Side-chain swaps in a minibinder for a fibronectin type-III domain protein

The target is a fibronectin type-III domain-containing protein from Desulfobacterales.

Target sequence: MNINFKSFVVGFVALMWLSASAYAGSLATPELDAPKDKAKNQVLTTVLKWKPVPGAKGYRVFVSASDAIKNLVPGAACKDCFVDEKTDKPTYQIPPKRLKKDIPYFWTVRAVSGTEEGPVAPVRSYTMASTFFMDMD

Starting binder sequence: DDTFLTVVKSAQSVLKNYKIVKKSNLSKEEKKIIYKSFIKILEFLKKILEIDKKLDPDEDDEMVIKGTQELINHIKKKI

Backbone model:
Amino acid sequence: MNINFKSFVVGFVALMWLSASAYAGSLATPELDAPKDKAKNQVLTTVLKWKPVPGAKGYRVFVSASDAIKNLVPGAACKDCFVDEKTDKPTYQIPPKRLKKDIPYFWTVRAVSGTEEGPVAPVRSYTMASTFFMDMD
Amino acid sequence: DDTFLTVVKSAQSVLKNYKIVKKSNLSKEEKKIIYKSFIKILEFLKKILEIDKKLDPDEDDEMVIKGTQELINHIKKKI
């Protein structure tokens, strides 16, 4: 009788832990703003922008030559990314002198609050301009 | 890093102001004076870019130096 009660209590506690884990993922997926997906001829001063996420204390930004960043789970780092950085703002300045011309770069963002991280946004791509000025008149 | 990006932003600002002056109601003589000042600013920015290229070379240096020279040449044709 005591053995069956202990097994029942252990099973109940495990279910409560699973329920608490479900609530821990409350940070929403960011809505990306700019650049638009597949944008071409992005300038050296291009800023990645997204809408603020309620409850976020910051964001984690990823830029890669691979769209595999779509599979990043909350908490995961991207060692092969050109950018894996945190920001306090819903914007990120693309660093100059790190990206090649005429190949697509993929980017995404997730919200962060302490140790909590939300899911990444649907991945967007862009291509850098190969000329400095696109239109002089 | 910050120097290069600042110079890039400054060169882009000169282009923006050139377009404003070009579309303005200023006289040819007034525009010519302002265009000469833009050229002097762009020549100075080019000198900073050449130093940056020596210290931290990248294909972005070549692109920005070339584009800045092209803007100088474009404005010179308007004088």

Every structure and binding outcome here was computed, and none was measured.

The first candidate put leucine in place of the binder's Gly67, and predicted binding weakened sharply against the starting design, which stayed the reference. Gly67, in helix 3, had only grazed the target's Phe132, Phe133 and Met136. The variant could not be placed reliably on the target, perhaps because the spot left little room for a side chain.

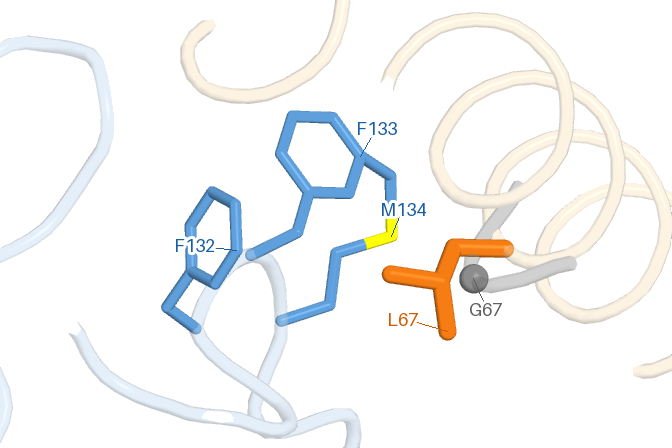
Leucine in place of Gly67 near Phe132, Phe133 and Met134, with the old residue gray, the new one orange and the target's residues blue. Dashes in these pictures mark polar contacts in a single prediction; the text goes by what most predictions agree on, which may be fewer bonds.

Valine in place of Lys19, in helix 1, was predicted to reduce affinity. The lysine had formed a salt bridge with the target's Asp135, hydrogen-bonded to its backbone and rested against Met136. Short, nonpolar valine merely brushed Met136, so the lost polar contacts were the likely cost.

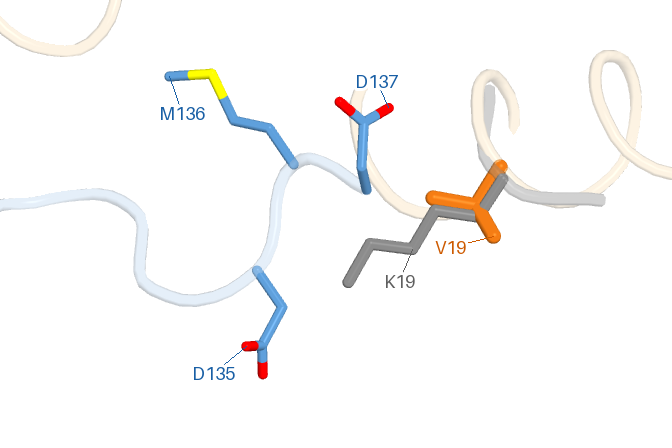
Valine in place of Lys19, beside the target's Asp135, Met136 and Asp137.

Asparagine in place of Asp56, together with threonine in place of Val64, badly compromised predicted affinity, leaving no trustworthy model of the complex. Asp56, in a binder loop, had paired with the target's Lys97, while Val64 lay against its Phe132. Either removing the charge or adding a hydroxyl beside the ring could have been responsible.

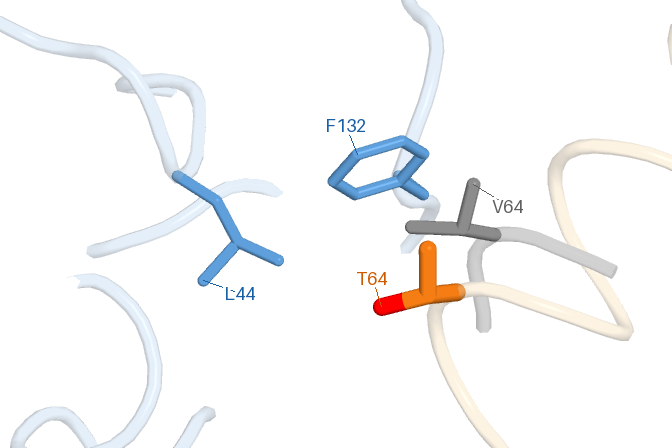
Threonine in place of Val64, with the target's Leu44 and Phe132.

With glutamate in place of Asp58, the prediction was much looser binding. This loop aspartate had leaned on the target's Lys97. The swap kept the charge and added only a methylene, yet the binder's placement became uncertain, a result the contacts did not explain.

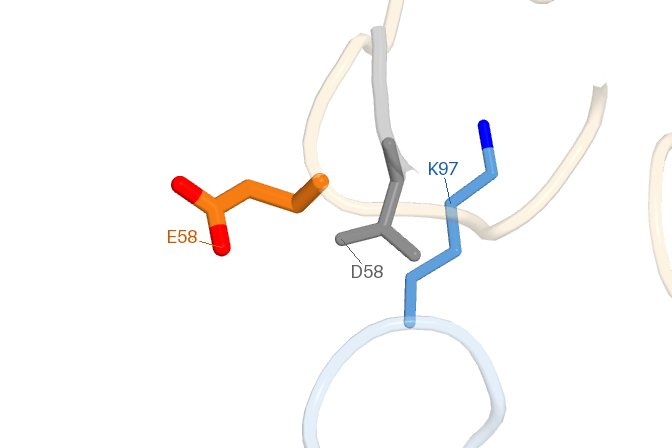
Glutamate in place of Asp58 near the target's Lys97, with the variant overlaid on the earlier design's pose.

The candidate with isoleucine in place of Val8 came out about even with the reference in predicted affinity. Valine, in helix 1, had touched the target's Leu44 and Phe132, and isoleucine also reached Thr45. The extra contact brought no evident benefit, and the swap was not kept.

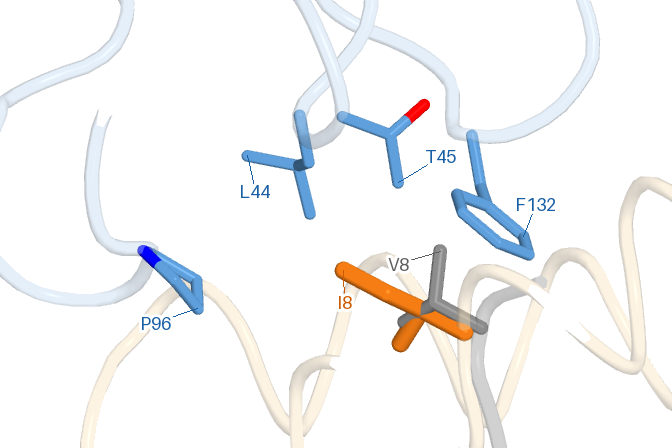
Isoleucine in place of Val8, among the target's Leu44, Thr45, Pro96 and Phe132.

With tryptophan in place of Thr68 and isoleucine in place of Glu70, binding was expected to be far poorer. Both helix 3 residues had made only glancing contact, Thr68 with the target's Phe132 and Phe133, and Glu70 with its Met136. No dependable bound structure emerged, and the tryptophan's bulk could not be separated from the loss of charge as a cause.

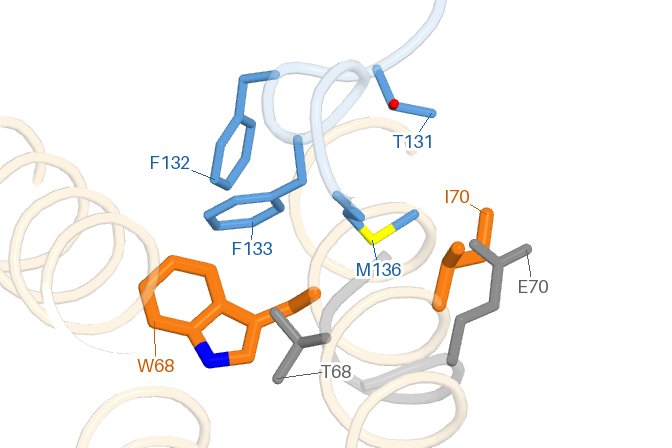
Tryptophan in place of Thr68 and isoleucine in place of Glu70, near the target's Thr131, Phe132, Phe133 and Met136.

Once glutamine was put in place of Lys19, the predicted interaction held roughly steady, and the reference kept its lysine. Glutamine gave up the salt bridge and the Met136 contact but still hydrogen-bonded to the backbone of the target's Asp135. Since valine could not, that bond seemed to matter more than the charge.

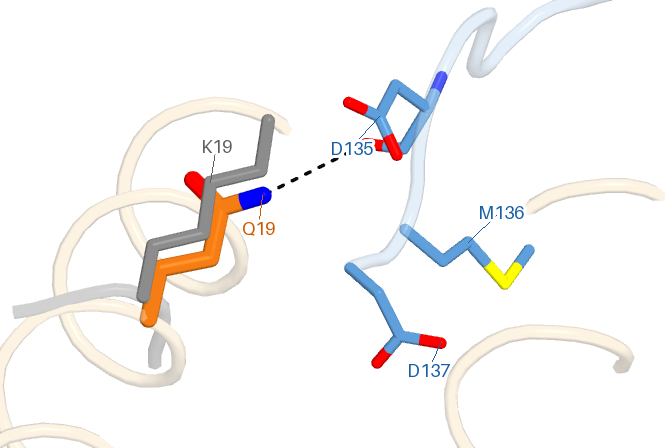
Glutamine in place of Lys19, beside the target's Asp135, Met136 and Asp137.

Valine in place of Phe4 was predicted to reduce affinity greatly. The ring, near the start of helix 1, had lain across the target's Leu44, Pro96 and Lys97. The variant found no convincing bound position, probably because valine was too small to cover that patch.

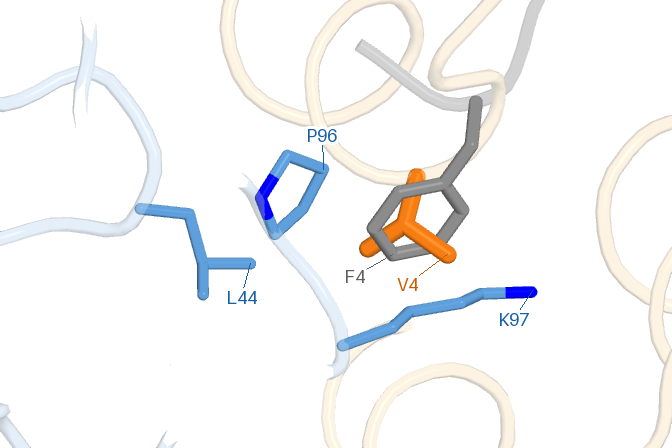
Valine in place of Phe4, overlaid on the earlier design's pose, with the target's Leu44, Pro96 and Lys97.

Methionine in place of Asp60, with phenylalanine in place of Met63, boosted predicted affinity, and this candidate became the reference. Asp60 had made a salt bridge with the target's Lys101 and a hydrogen bond to the backbone of Lys97. Methionine instead nestled among the target's Leu44, Leu99, Lys100, Lys101 and Met128. Phe63 kept the old contacts with Lys101 and Ser130 through Phe132, trading Leu44 for Met128. Lysines have long hydrocarbon stems, so burying nonpolar surface here plausibly outweighed the lost polar bonds, though neither helix 3 swap was tried alone.

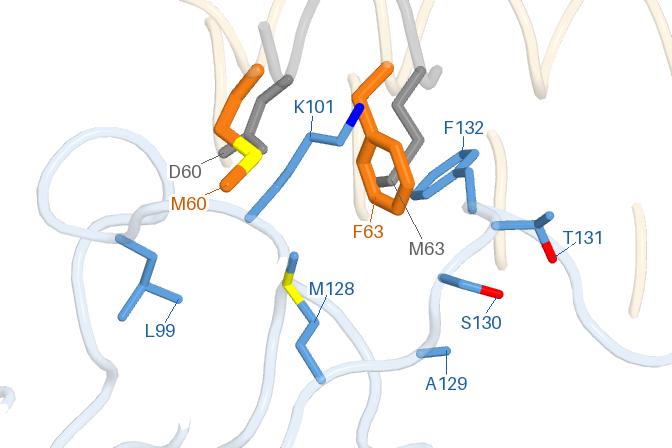
Methionine in place of Asp60 and phenylalanine in place of Met63, with target residues including Leu99, Lys101, Met128 and Phe132.

With phenylalanine in place of Tyr18, modelled binding stayed about level, and the reference was unchanged. Both rings only skimmed the target's Met136 and Asp137 from helix 1, suggesting that the hydroxyl contributed little.

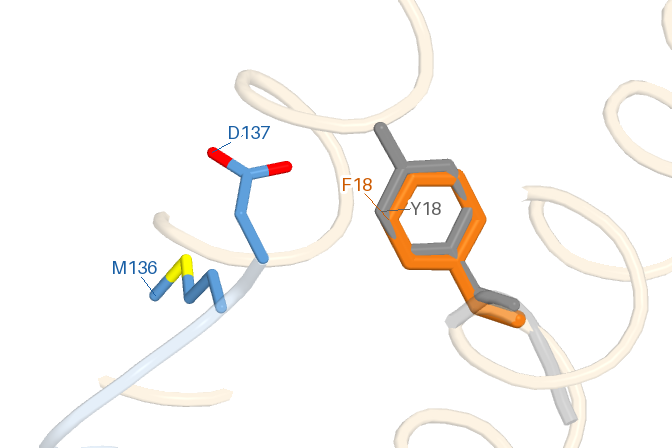
Phenylalanine in place of Tyr18, near the target's Met136 and Asp137.

The candidate with alanine in place of Val8 came out ahead in predicted affinity and became the reference. Alanine let go of the target's Leu44 and Thr45, keeping only Phe132. However, the binder's Phe4 and Phe63 both regained Leu44, and its Leu5 touched Thr45. A smaller residue may have let these neighbors settle in, which would fit with isoleucine bringing no gain earlier.

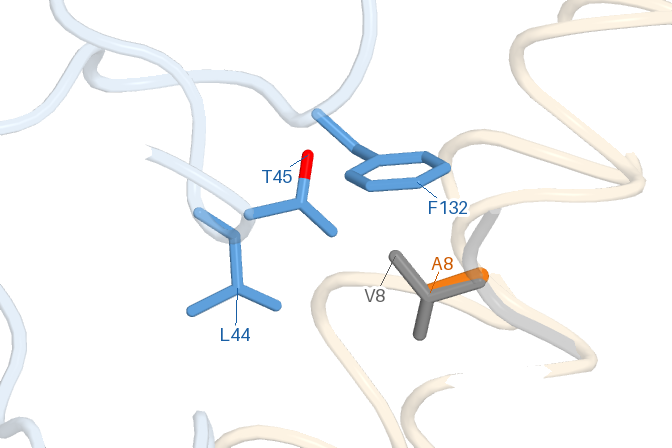
Alanine in place of Val8, with the target's Leu44, Thr45 and Phe132.

With tryptophan in place of Glu59 and threonine in place of Phe63, binding was likely to be much poorer. Tryptophan reached more of the target than glutamate had, adding Leu44 and Met128, but the binder's Met60 lost Leu99 and Lys100. Threonine retained just Leu44 and Thr131 from the ring's broad footprint. Crowding at one position, a gap at the other, or both could account for the decline.

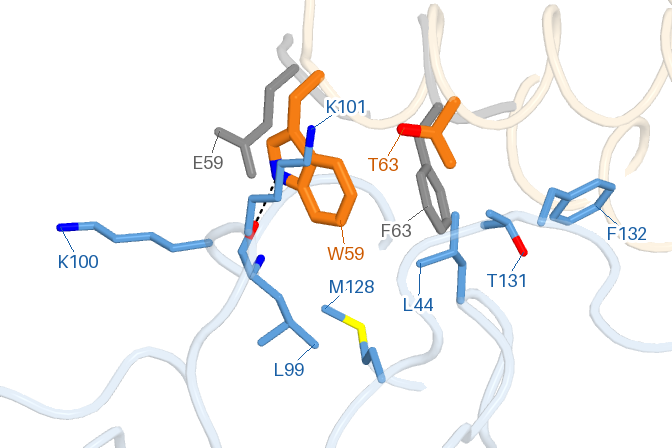
Tryptophan in place of Glu59 and threonine in place of Phe63, with target residues including Leu44, Lys101, Met128 and Phe132.

Once leucine was introduced in place of both Phe4 and Gly67, the predicted interaction weakened greatly. Leu4 held the target's Pro96 and Lys97 but missed Leu44. Leu67 pressed against the target's Thr131 and Phe132, while the binder's Ala8 lost Phe132 and its Lys19 lost the salt bridge to Asp135. Leu67 had already fared badly alone, so Leu4's share was unclear.

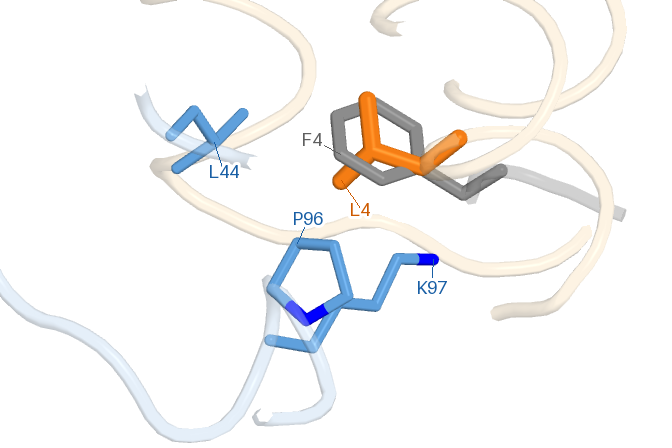
Leucine in place of Phe4, with the target's Leu44, Pro96 and Lys97.

Tyrosine in place of both Phe4 and Asp56 was predicted to lower affinity steeply. Tyr4, like leucine, missed the target's Leu44. Tyr56 preserved the backbone hydrogen bond to the target's Lys97 but could not form the salt bridge. Either loss might have mattered.

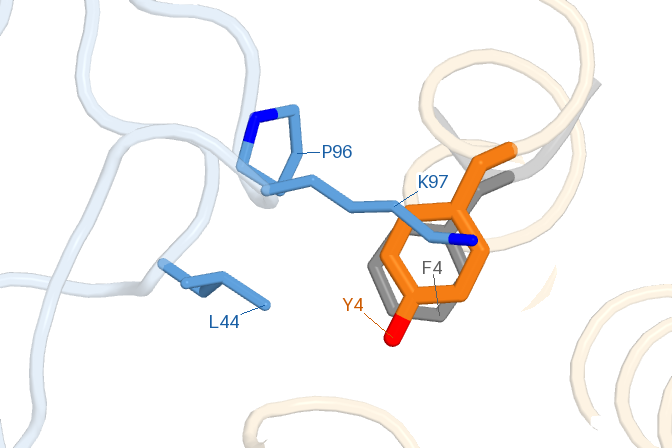
Tyrosine in place of Phe4, with the target's Leu44, Pro96 and Lys97.

Tryptophan in place of both Tyr18 and Asp61 severely compromised predicted affinity. Trp18 remained at the fringe, as tyrosine had been. Trp61, in helix 3, still touched the target's Lys97 but offered it no negative charge, a plausible cost that was not isolated. The binder's Leu5 and Gln12 also lost the target's Thr45.

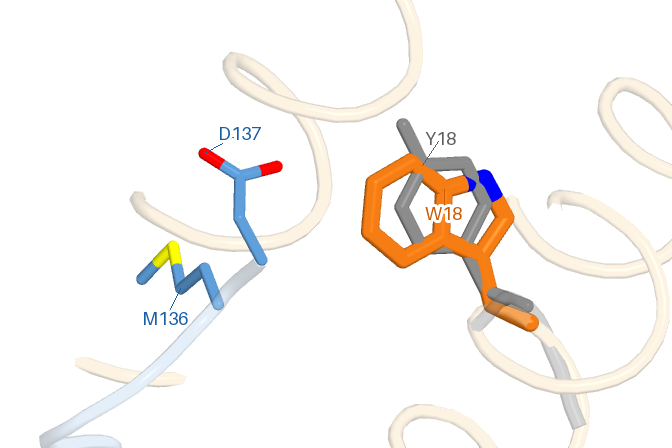
Tryptophan in place of Tyr18, near the target's Met136 and Asp137.

Putting valine in place of His74 gave far looser predicted binding. The histidine, late in helix 3, had rested on the target's Met136 and hydrogen-bonded to Asp137. Valine kept only the nonpolar contact, suggesting that the hydrogen bond helped secure the target's tail. Contacts with the target's Thr45 disappeared here too.

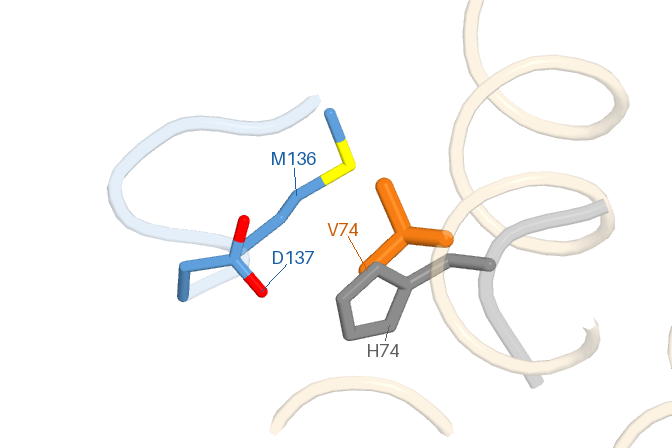
Valine in place of His74, beside the target's Met136 and Asp137.

The candidate with valine in place of Asp52 and threonine in place of Asp61 fell far behind in predicted affinity. These aspartates, on helices 2 and 3, had each formed a salt bridge with the target's Lys97. Their neutral replacements hardly reached it, and the binder's Asp56 lost its backbone hydrogen bond to it. The acidic cradle around that lysine appeared important.

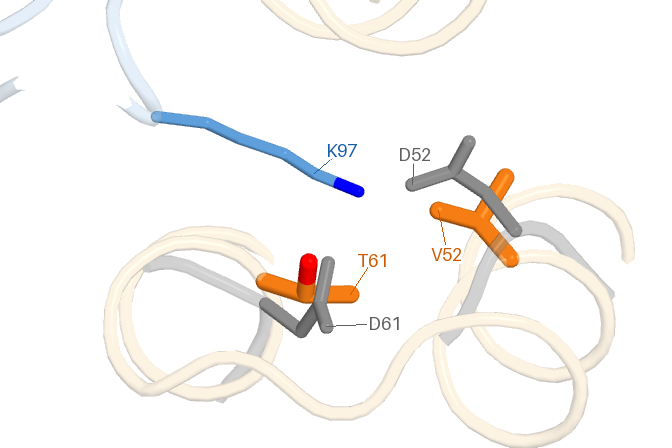
Valine in place of Asp52 and threonine in place of Asp61, around the target's Lys97.

With serine in place of Ala11 and asparagine in place of Thr68, binding was expected to be better, and both swaps entered the reference. Ser11 sat against the target's Phe132, which alanine had only grazed, while Asn68 stayed peripheral. The binder's Gln12 exchanged its hydrogen bond to the target's Thr45 for one to the Phe132 backbone. That exchange had also appeared in much weaker candidates, so the contacts did not fully explain the gain, and neither swap could be credited alone.

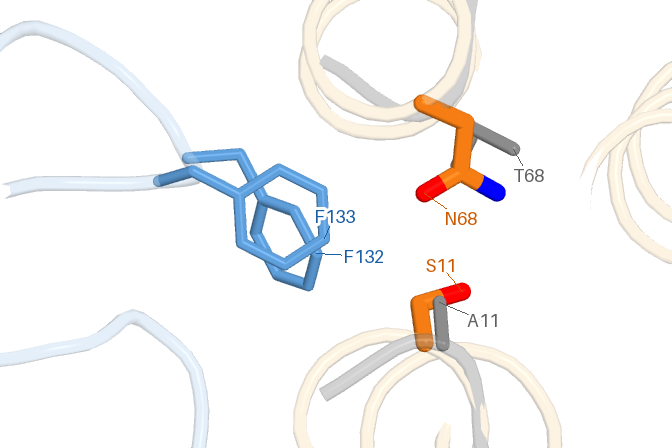
Serine in place of Ala11 and asparagine in place of Thr68, near the target's Phe132 and Phe133.

That candidate was the best overall, carrying Ala8, Ser11, Met60, Phe63 and Asn68. It was predicted to bind far better than the starting design, with a confidently modelled interface.

Final binder sequence: DDTFLTVAKSSQSVLKNYKIVKKSNLSKEEKKIIYKSFIKILEFLKKILEIDKKLDPDEMDEFVIKGNQELINHIKKKI

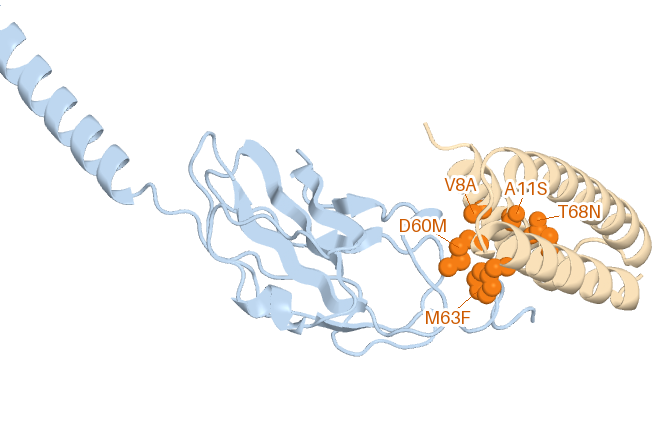
The whole final complex, with the target pale blue, the binder pale orange and the side chains that differ from the start as orange spheres.

For this target, the predictions favored nonpolar cover over the loop residues around Leu44, Met128 and Phe132. On the binder, that meant phenylalanine at position 4, methionine and phenylalanine together at 60 and 63, and little bulk nearby: alanine at 8, glycine at 67, and the serine and asparagine pair at 11 and 68. The binder's Leu15 and Leu71 covered the target's Phe133 and Met136, though neither was varied.

The favored polar contacts were aspartates at binder positions 52, 56 and 61 around the target's Lys97, lysine or glutamine at 19 for the Asp135 backbone, and histidine at 74 for Asp137. The predictions argued against replacing Phe4, lengthening Asp58, putting leucine at 67, or shortening 19 or 74 to valine. Candidates that removed acids around Lys97 or introduced tryptophan also fared poorly, although those swaps always came in pairs.